The starting design is an 83-residue minibinder that rests two helices and a long acidic tail against the ribonuclease P protein component from Pontimonas.

Target sequence: MLPAQHRITRGEDYRRVLGRGSKSRTPLGLVSVLDNALGSPRFGFVVSKAVGNAVLRNLVKRRLRAAAQRLLGEPYSVDVVVRAAPGATKVTVAEAEHELRKVLSR

Starting binder sequence: SAEENQREAERLVRQLIAALGLGKYTREQAREFARADDLVSAGRADAALVRRLESLLARVRAYTPPAEEEDEDPDGYSEEELQ

Predicted complex (target, then binder):
């Protein structure tokens, strides 16, 4: 479970990260990363109907939250927005964790 | 073995993703899938979970179209919501 303090919830925060963040293409989709001043990471997810129906969109959200939760022990000071590609339904939690860790360790 | 069960469960989850993507499932089947996928993602599949996944897949494949009452997870945004 991803604690609320590690979730990006405001639409304006999403837009700022998507607009200003450094972008990486991954099997998850487009990952945008923007430095924050919080000393800890926050995560947001953009999951459109192109991913699939509600059960598939909920699958992707659950897996991304599970992957993000595995990263909370790391001292990243960033806001991360994952813009899921349709292929994200094929990405496991372990693979998502790996891809996010790669992006954040740059 | 535990590795064989995990591999088989992962295979069944992929088949369930394809089947559920057709939009033919009950709300309970969607909840069963979510619980099972969480366990498989944690690396904790046993023989009982494999059998539950086999049963679920068969039921999803046999099911006639449901009323669409699946609740959307409120976390995150769609592209449309961010315009």
């Amino acid at each position: 479970m991803l604690p609320a303090q590690h979730r990006i919830t405001r639409g304006e925060d999403y837009r700022r990260v998507l607009g200003r963040g450094s972008k990486s293409r991954t099997p998850l989709g487009l990952v945008s990363v923007l430095d924050n001043a919080l000393g800890s990471p926050r995560f947001g997810f953009v999951v459109s109907k192109a991913v699939g129906n509600a059960v598939l969109r909920n699958l992707v959200k659950r897996r991304l939250r599970a992957a993000a939760q595995r990263l909370l022990g790391e001292p990243y000071s960033v806001d991360v927005v994952v813009r899921a590609a349709p292929g994200a339904t094929k990405v496991t939690v372990a693979e998502a964790e790996h891809e996010l860790r790669k992006v954040l360790s740059r | 073995s535990a590795e064989e069960n995990q591999r088989e469960a992962e295979r069944l989850v992929r088949q369930l993703i394809a089947a559920l993507g057709l939009g033919k499932y009950t709300r309970e089947q969607a909840r069963e899938f979510a619980r099972a996928d969480d366990l498989v993602s944690a690396g904790r599949a046993d023989a009982a979970l494999v059998r539950r996944l086999e049963s679920l897949l068969a039921r999803v494949r046999a099911y006639t179209p449901p009323a669409e009452e699946e609740d959307e997870d409120p976390d995150g945004y769609s592209e449309e919501e961010l315009q």

The binder's helices cover target V55 and L59, with nearby carboxylates paired to target R62 and R63. Its tail runs past target R57, K61 and R65, then lays binder Y77 along the target strand at F45 and V47. All structures here are modeled rather than measured, so every effect on binding is a prediction. Replacements are always in the binder, and each candidate is built on and compared with the template, the best design so far.

The first candidate replaces A with R at position 42, in the second helix, where alanine grazes target R70. The result is a predicted loss. The arginine finds no stable partner, and binder D38 loses its salt bridge to target R62. A positive charge may be unwelcome beside this basic surface.

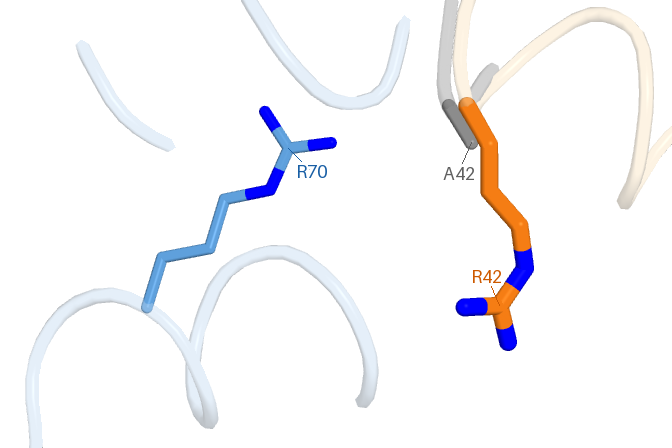
A to R at position 42 beside target R70, with the old side chain gray, the new one orange and target residues blue. Each close-up shows one of several predicted models, with close polar atoms joined by dashes; the discussion ignores those that don't recur across predictions.

Next come I to A at position 17 and E to D at position 72. The isoleucine, in the first helix, lies against target L59, while the tail glutamate pairs with target R57 and K61. This candidate underperforms in silico. Alanine only brushes target L56 and L59, and aspartate keeps R57 but loses K61. Either shortening could be responsible.

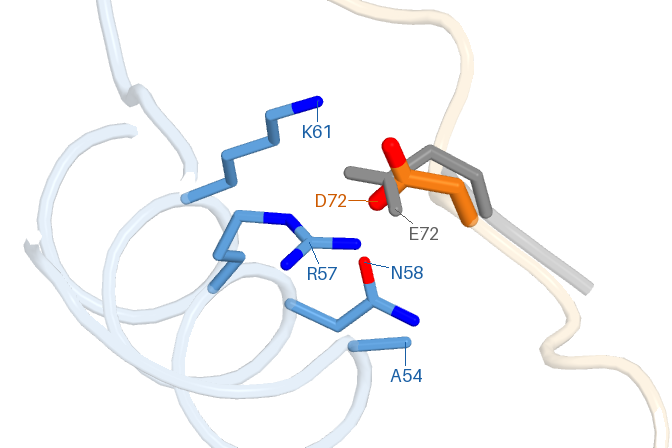
E to D at position 72, with target A54, R57, N58 and K61.

The same positions then take I to V at 17 and E to L at 72, again altering the contacts with target L59, R57 and K61. The calculation disfavors the pair. Valine meets target L56 instead of L59, leucine cannot form salt bridges, and binder D71 and D73 lose backbone hydrogen bonds to target N58. Both helix packing and tail attachment may suffer.

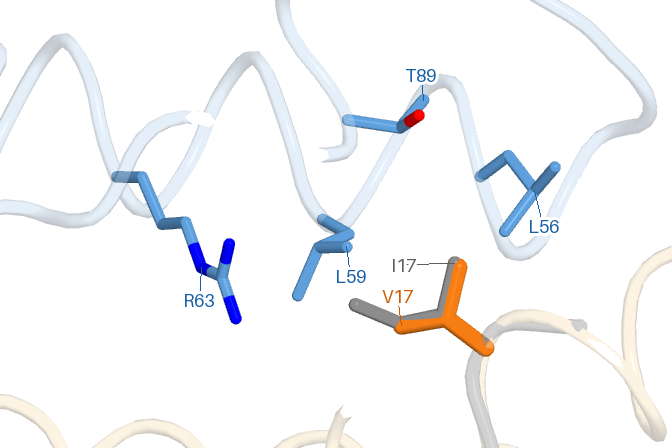
I to V at position 17, with target L56, L59, R63 and T89.

I to D at position 17, against target L59, is combined with A to T at position 42, near target R70. A large loss is predicted, and the binder has no reliable placement. Burying a carboxylate against leucine is a plausible cause, though the threonine may contribute.

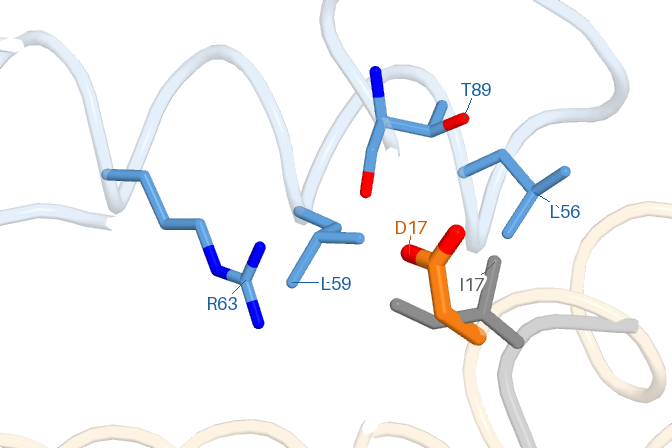
I to D at position 17, overlaid on the earlier design's pose, with target L56, L59, R63 and T89.

I to R at position 17 changes only the residue resting on target L59. It is predicted to be severely damaging, again leaving the binding mode uncertain. This site probably needs a nonpolar side chain, and arginine also brings positive charge toward target R63.

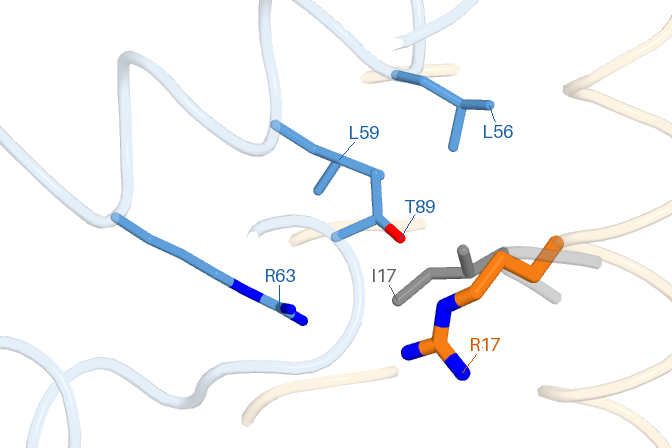
I to R at position 17, with target L56, L59, R63 and T89.

A to Y at position 34 replaces a second-helix alanine that just reaches target R62. The calculation gives a predicted gain, and this candidate becomes the template. Tyrosine lies against target V55, N58 and R62 and hydrogen-bonds to N58. Its ring appears to fill space that alanine leaves empty while offering a polar group to a partly polar surface.

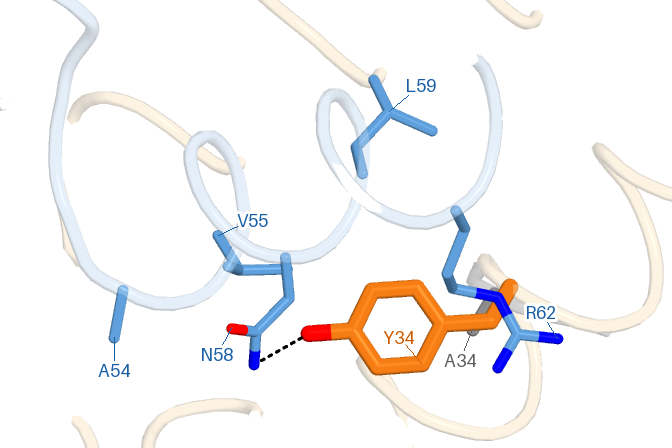
A to Y at position 34, with target A54, V55, N58, L59 and R62.

The next candidate carries D to E at position 38 and D to Y at position 73. Binder D38 pairs with target R62, while D73 pairs with target R65 and hydrogen-bonds through its backbone to N58 and K61. The candidate underperforms badly in silico. Glutamate preserves its bridge, but tyrosine holds no lasting contact, and neighboring binder D71 and E72 also let go. That points toward position 73, without isolating it.

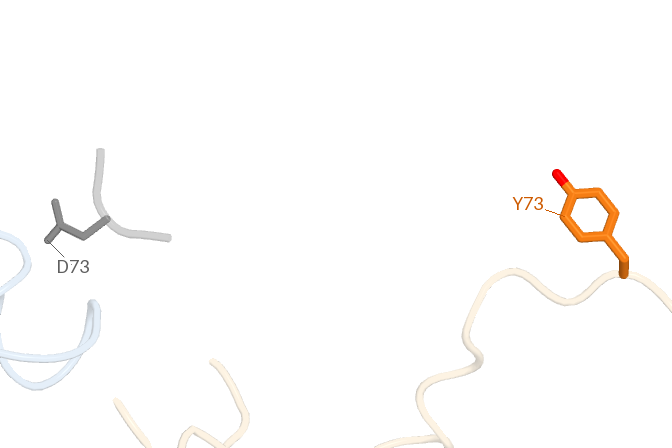
D to Y at position 73, with the old binder overlaid on the new pose and no target residue near enough to draw.

Y to H at position 25 accompanies D to Q at position 37. The loop tyrosine covers target V55, and the helical aspartate touches target L59 and pairs with R63. The predicted loss is large. Both new residues keep their packing partners, but the R63 bridge disappears, as does a contact the template makes between binder I17 and target L56. The missing charge may matter, as may the smaller, more polar ring.

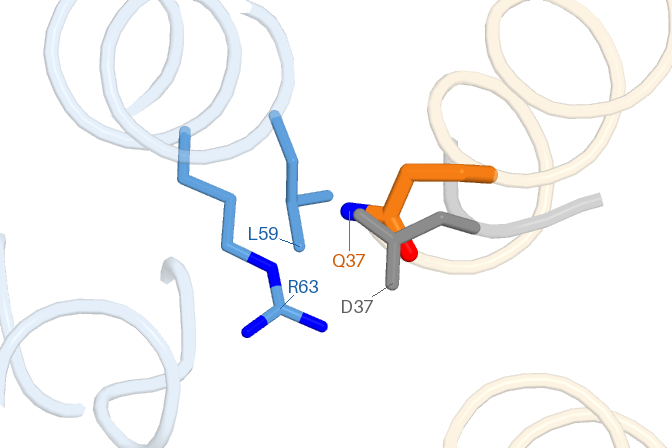
D to Q at position 37, with target L59 and R63.

Y to A at position 34 reverses the replacement that engages target V55, N58 and R62, alongside G to D at position 76, a tail glycine skimming target Y14 and F45. This combination is disfavored by the calculation. Aspartate gains a salt bridge to target R7, but alanine only grazes R62. Whatever the new bridge offers, it seems not to make up for the tyrosine.

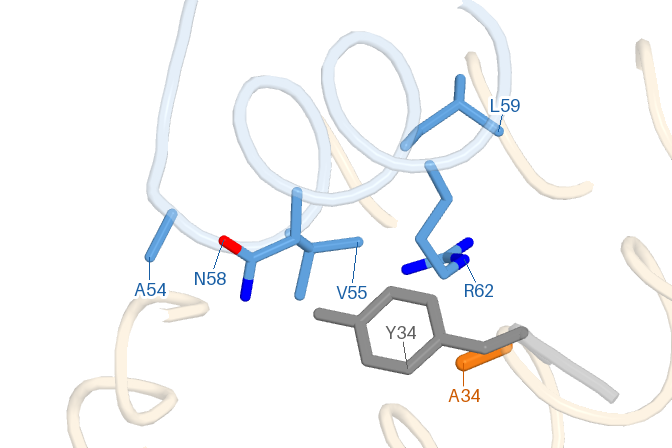
Y to A at position 34, with target A54, V55, N58, L59 and R62.

L to A at position 20 is paired with D to E at position 75. The leucine touches target V55 and binds N53 through its backbone, while the aspartate contacts target F45, K61 and R65. The pair is predicted to be tolerated, with no clear gain, so the template stays. Alanine keeps the N53 bond and meets target L56, although binder G21 loses its own bond to N53. Glutamate retains K61 and R65 and reaches target M1 and R7. Keeping the charge and these backbone bonds may be enough.

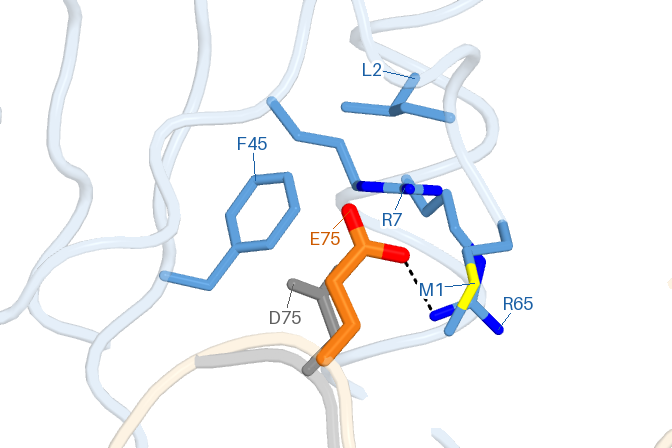
D to E at position 75, with target M1, L2, R7, F45 and R65.

D to H at position 38 alters the partner of target R62, and E to H at position 81 alters a tail residue that brushes target R15. The prediction is essentially unchanged, and the template is kept. Neither histidine makes a persistent contact, and binder E72 and D73 lose their hold on target K61. The bridge to R62 therefore looks dispensable here.

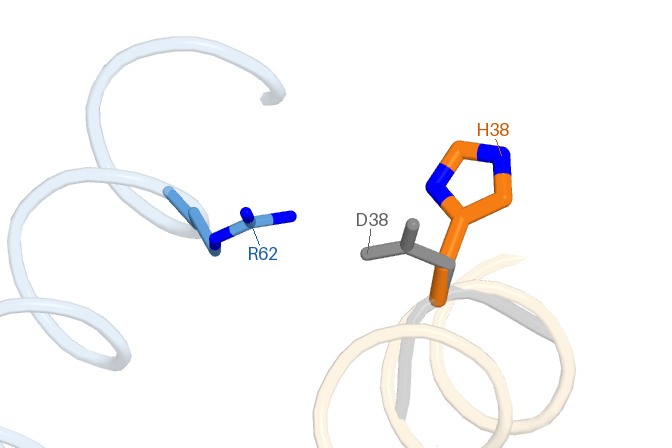
D to H at position 38, with target R62.

T to G at position 64 and P to D at position 74 change two loop residues with no stable target contact. Together they outperform the template in silico, and both are carried forward. Neither new residue engages the target, but binder D75 now packs against target R7 and R65 and forms a salt bridge with R7. Added flexibility or negative charge may help the tail settle, though the individual effects cannot be separated.

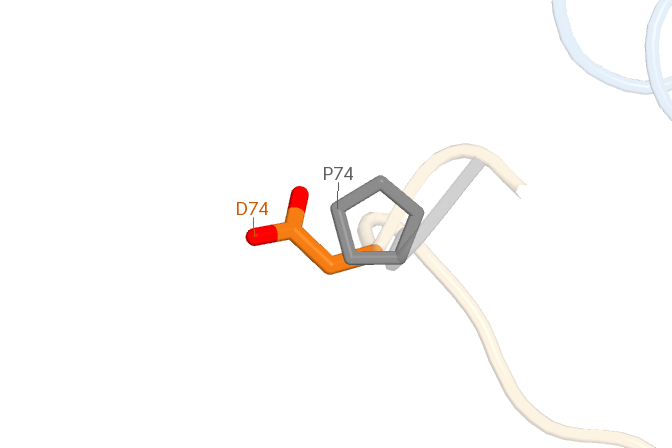
P to D at position 74, with no target residue near enough to draw.

E to D at position 72 returns, now alone, at the residue paired with target R57 and K61. It is predicted to be neutral and is not adopted. Aspartate keeps both bridges, although binder D71 loses its backbone bond to target N58. Charge seems more important here than length. This casts suspicion on the alanine at 17 in the earlier pairing, though the template has since changed.

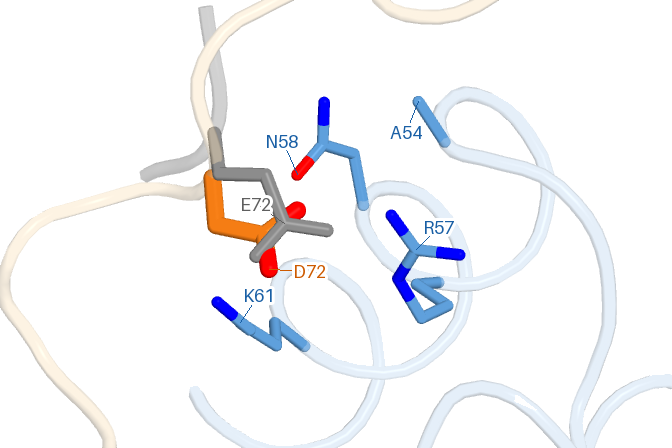
E to D at position 72, with target A54, R57, N58 and K61.

G to E at position 21 comes with S to L at position 41. These helical residues make backbone hydrogen bonds to target N53 and R70, respectively, and the serine also touches target V93. The calculation strongly disfavors the candidate. Glutamate meets target L56 and leucine meets target R63 and V93, but both backbone bonds vanish. The bulkier side chains may push the helices out of position.

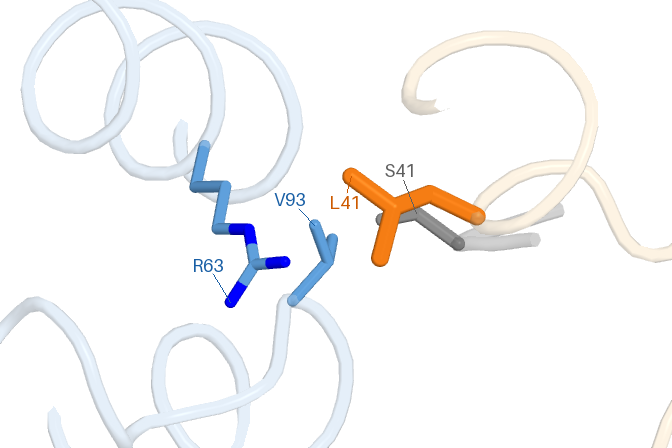
S to L at position 41, with target R63 and V93.

I to W at position 17, against target L56 and L59, joins E to K at position 79, where glutamate packs on target V46 and pairs with R83. A large predicted loss follows. Tryptophan keeps both leucines and adds target T89, whereas lysine loses its partners and other tail contacts fall away. Repulsion from R83 is a likely factor, but crowding by tryptophan cannot be excluded.

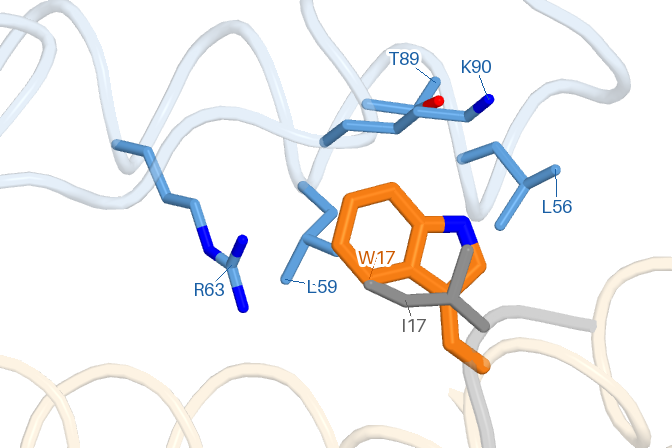
I to W at position 17, with target L56, L59, R63, T89 and K90.

G to I at position 21 changes only the glycine whose backbone binds target N53. It is predicted to be damaging. Isoleucine touches target L56, but the N53 bond goes, along with the packing of binder L20 on target V55. As with glutamate, the added bulk probably disturbs a close fit.

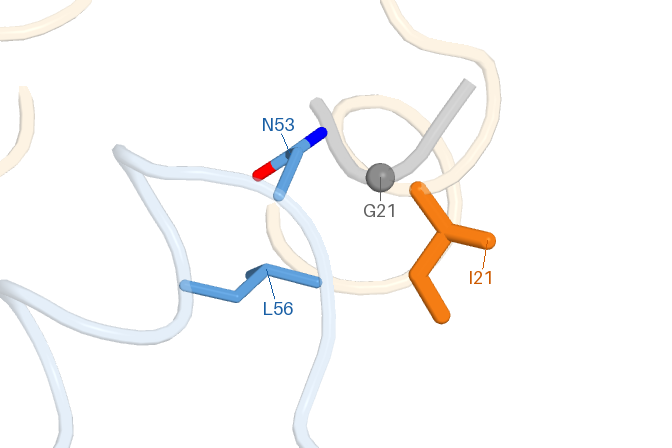
G to I at position 21, with target N53 and L56.

Y to H at position 25, over target V55, is now combined with D to L at position 73, which binds target N58, K61 and R65. The candidate underperforms in silico. Histidine still covers V55, but leucine has no steady partner and binder D75 loses its bridge to target R7. Removing the charge at 73 again coincides with a looser tail, though histidine could share the blame.

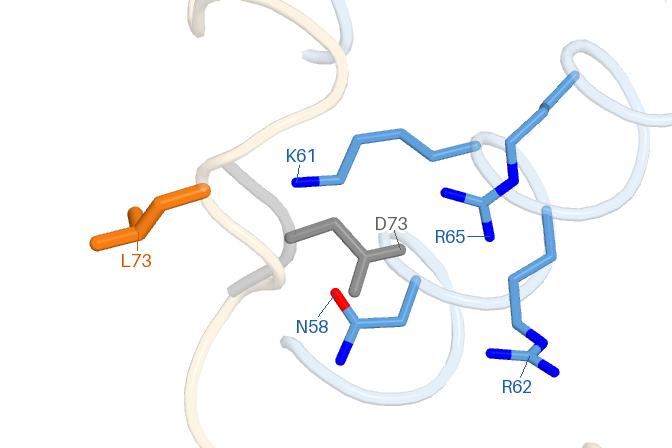
D to L at position 73, with target N58, K61, R62 and R65.

The best design overall carries A to Y at position 34, T to G at position 64 and P to D at position 74. It outperforms the start in silico, and its interface is predicted with confidence.

Final binder sequence: SAEENQREAERLVRQLIAALGLGKYTREQAREFYRADDLVSAGRADAALVRRLESLLARVRAYGPPAEEEDEDDDGYSEEELQ

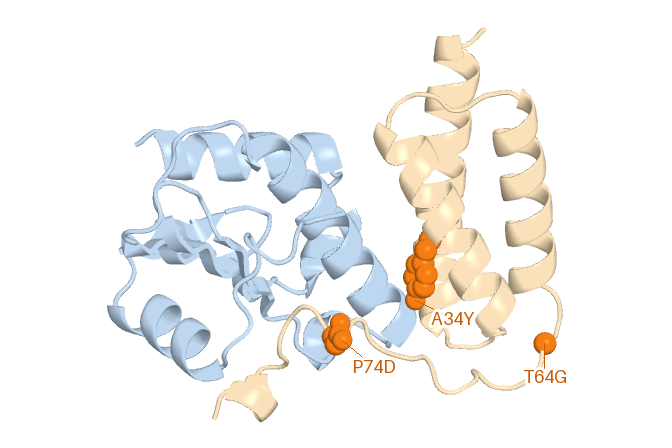
The final complex, with the target pale blue, the binder pale orange and side chains that differ from the start shown as orange spheres.

For this target, the predictions favor a close helical fit over V55, L56 and L59, supported by an acidic tail. On the binder, they favor a medium-sized nonpolar residue such as isoleucine at 17, glycine at 21, and tyrosine at 34 to pack and hydrogen-bond at target N58. Binder Y25, D37 and S41 are worth keeping, although the evidence comes only from paired replacements. Positions 20 and 38 appear more forgiving.

In the tail, the predictions favor carboxylates at 72, 73, 75 and 79, facing target R57, K61, R65, R7 and R83, with either acid tolerated at 72 and 75. Binder G64 and D74 are favored as a pair. Binder Y77 and L82 contact the region around target Y14 and V46, but their importance is untested. The calculations argue against charge at 17, bulk at 21, arginine at 42, and hydrophobic or basic residues in place of the tail's salt-bridging acids.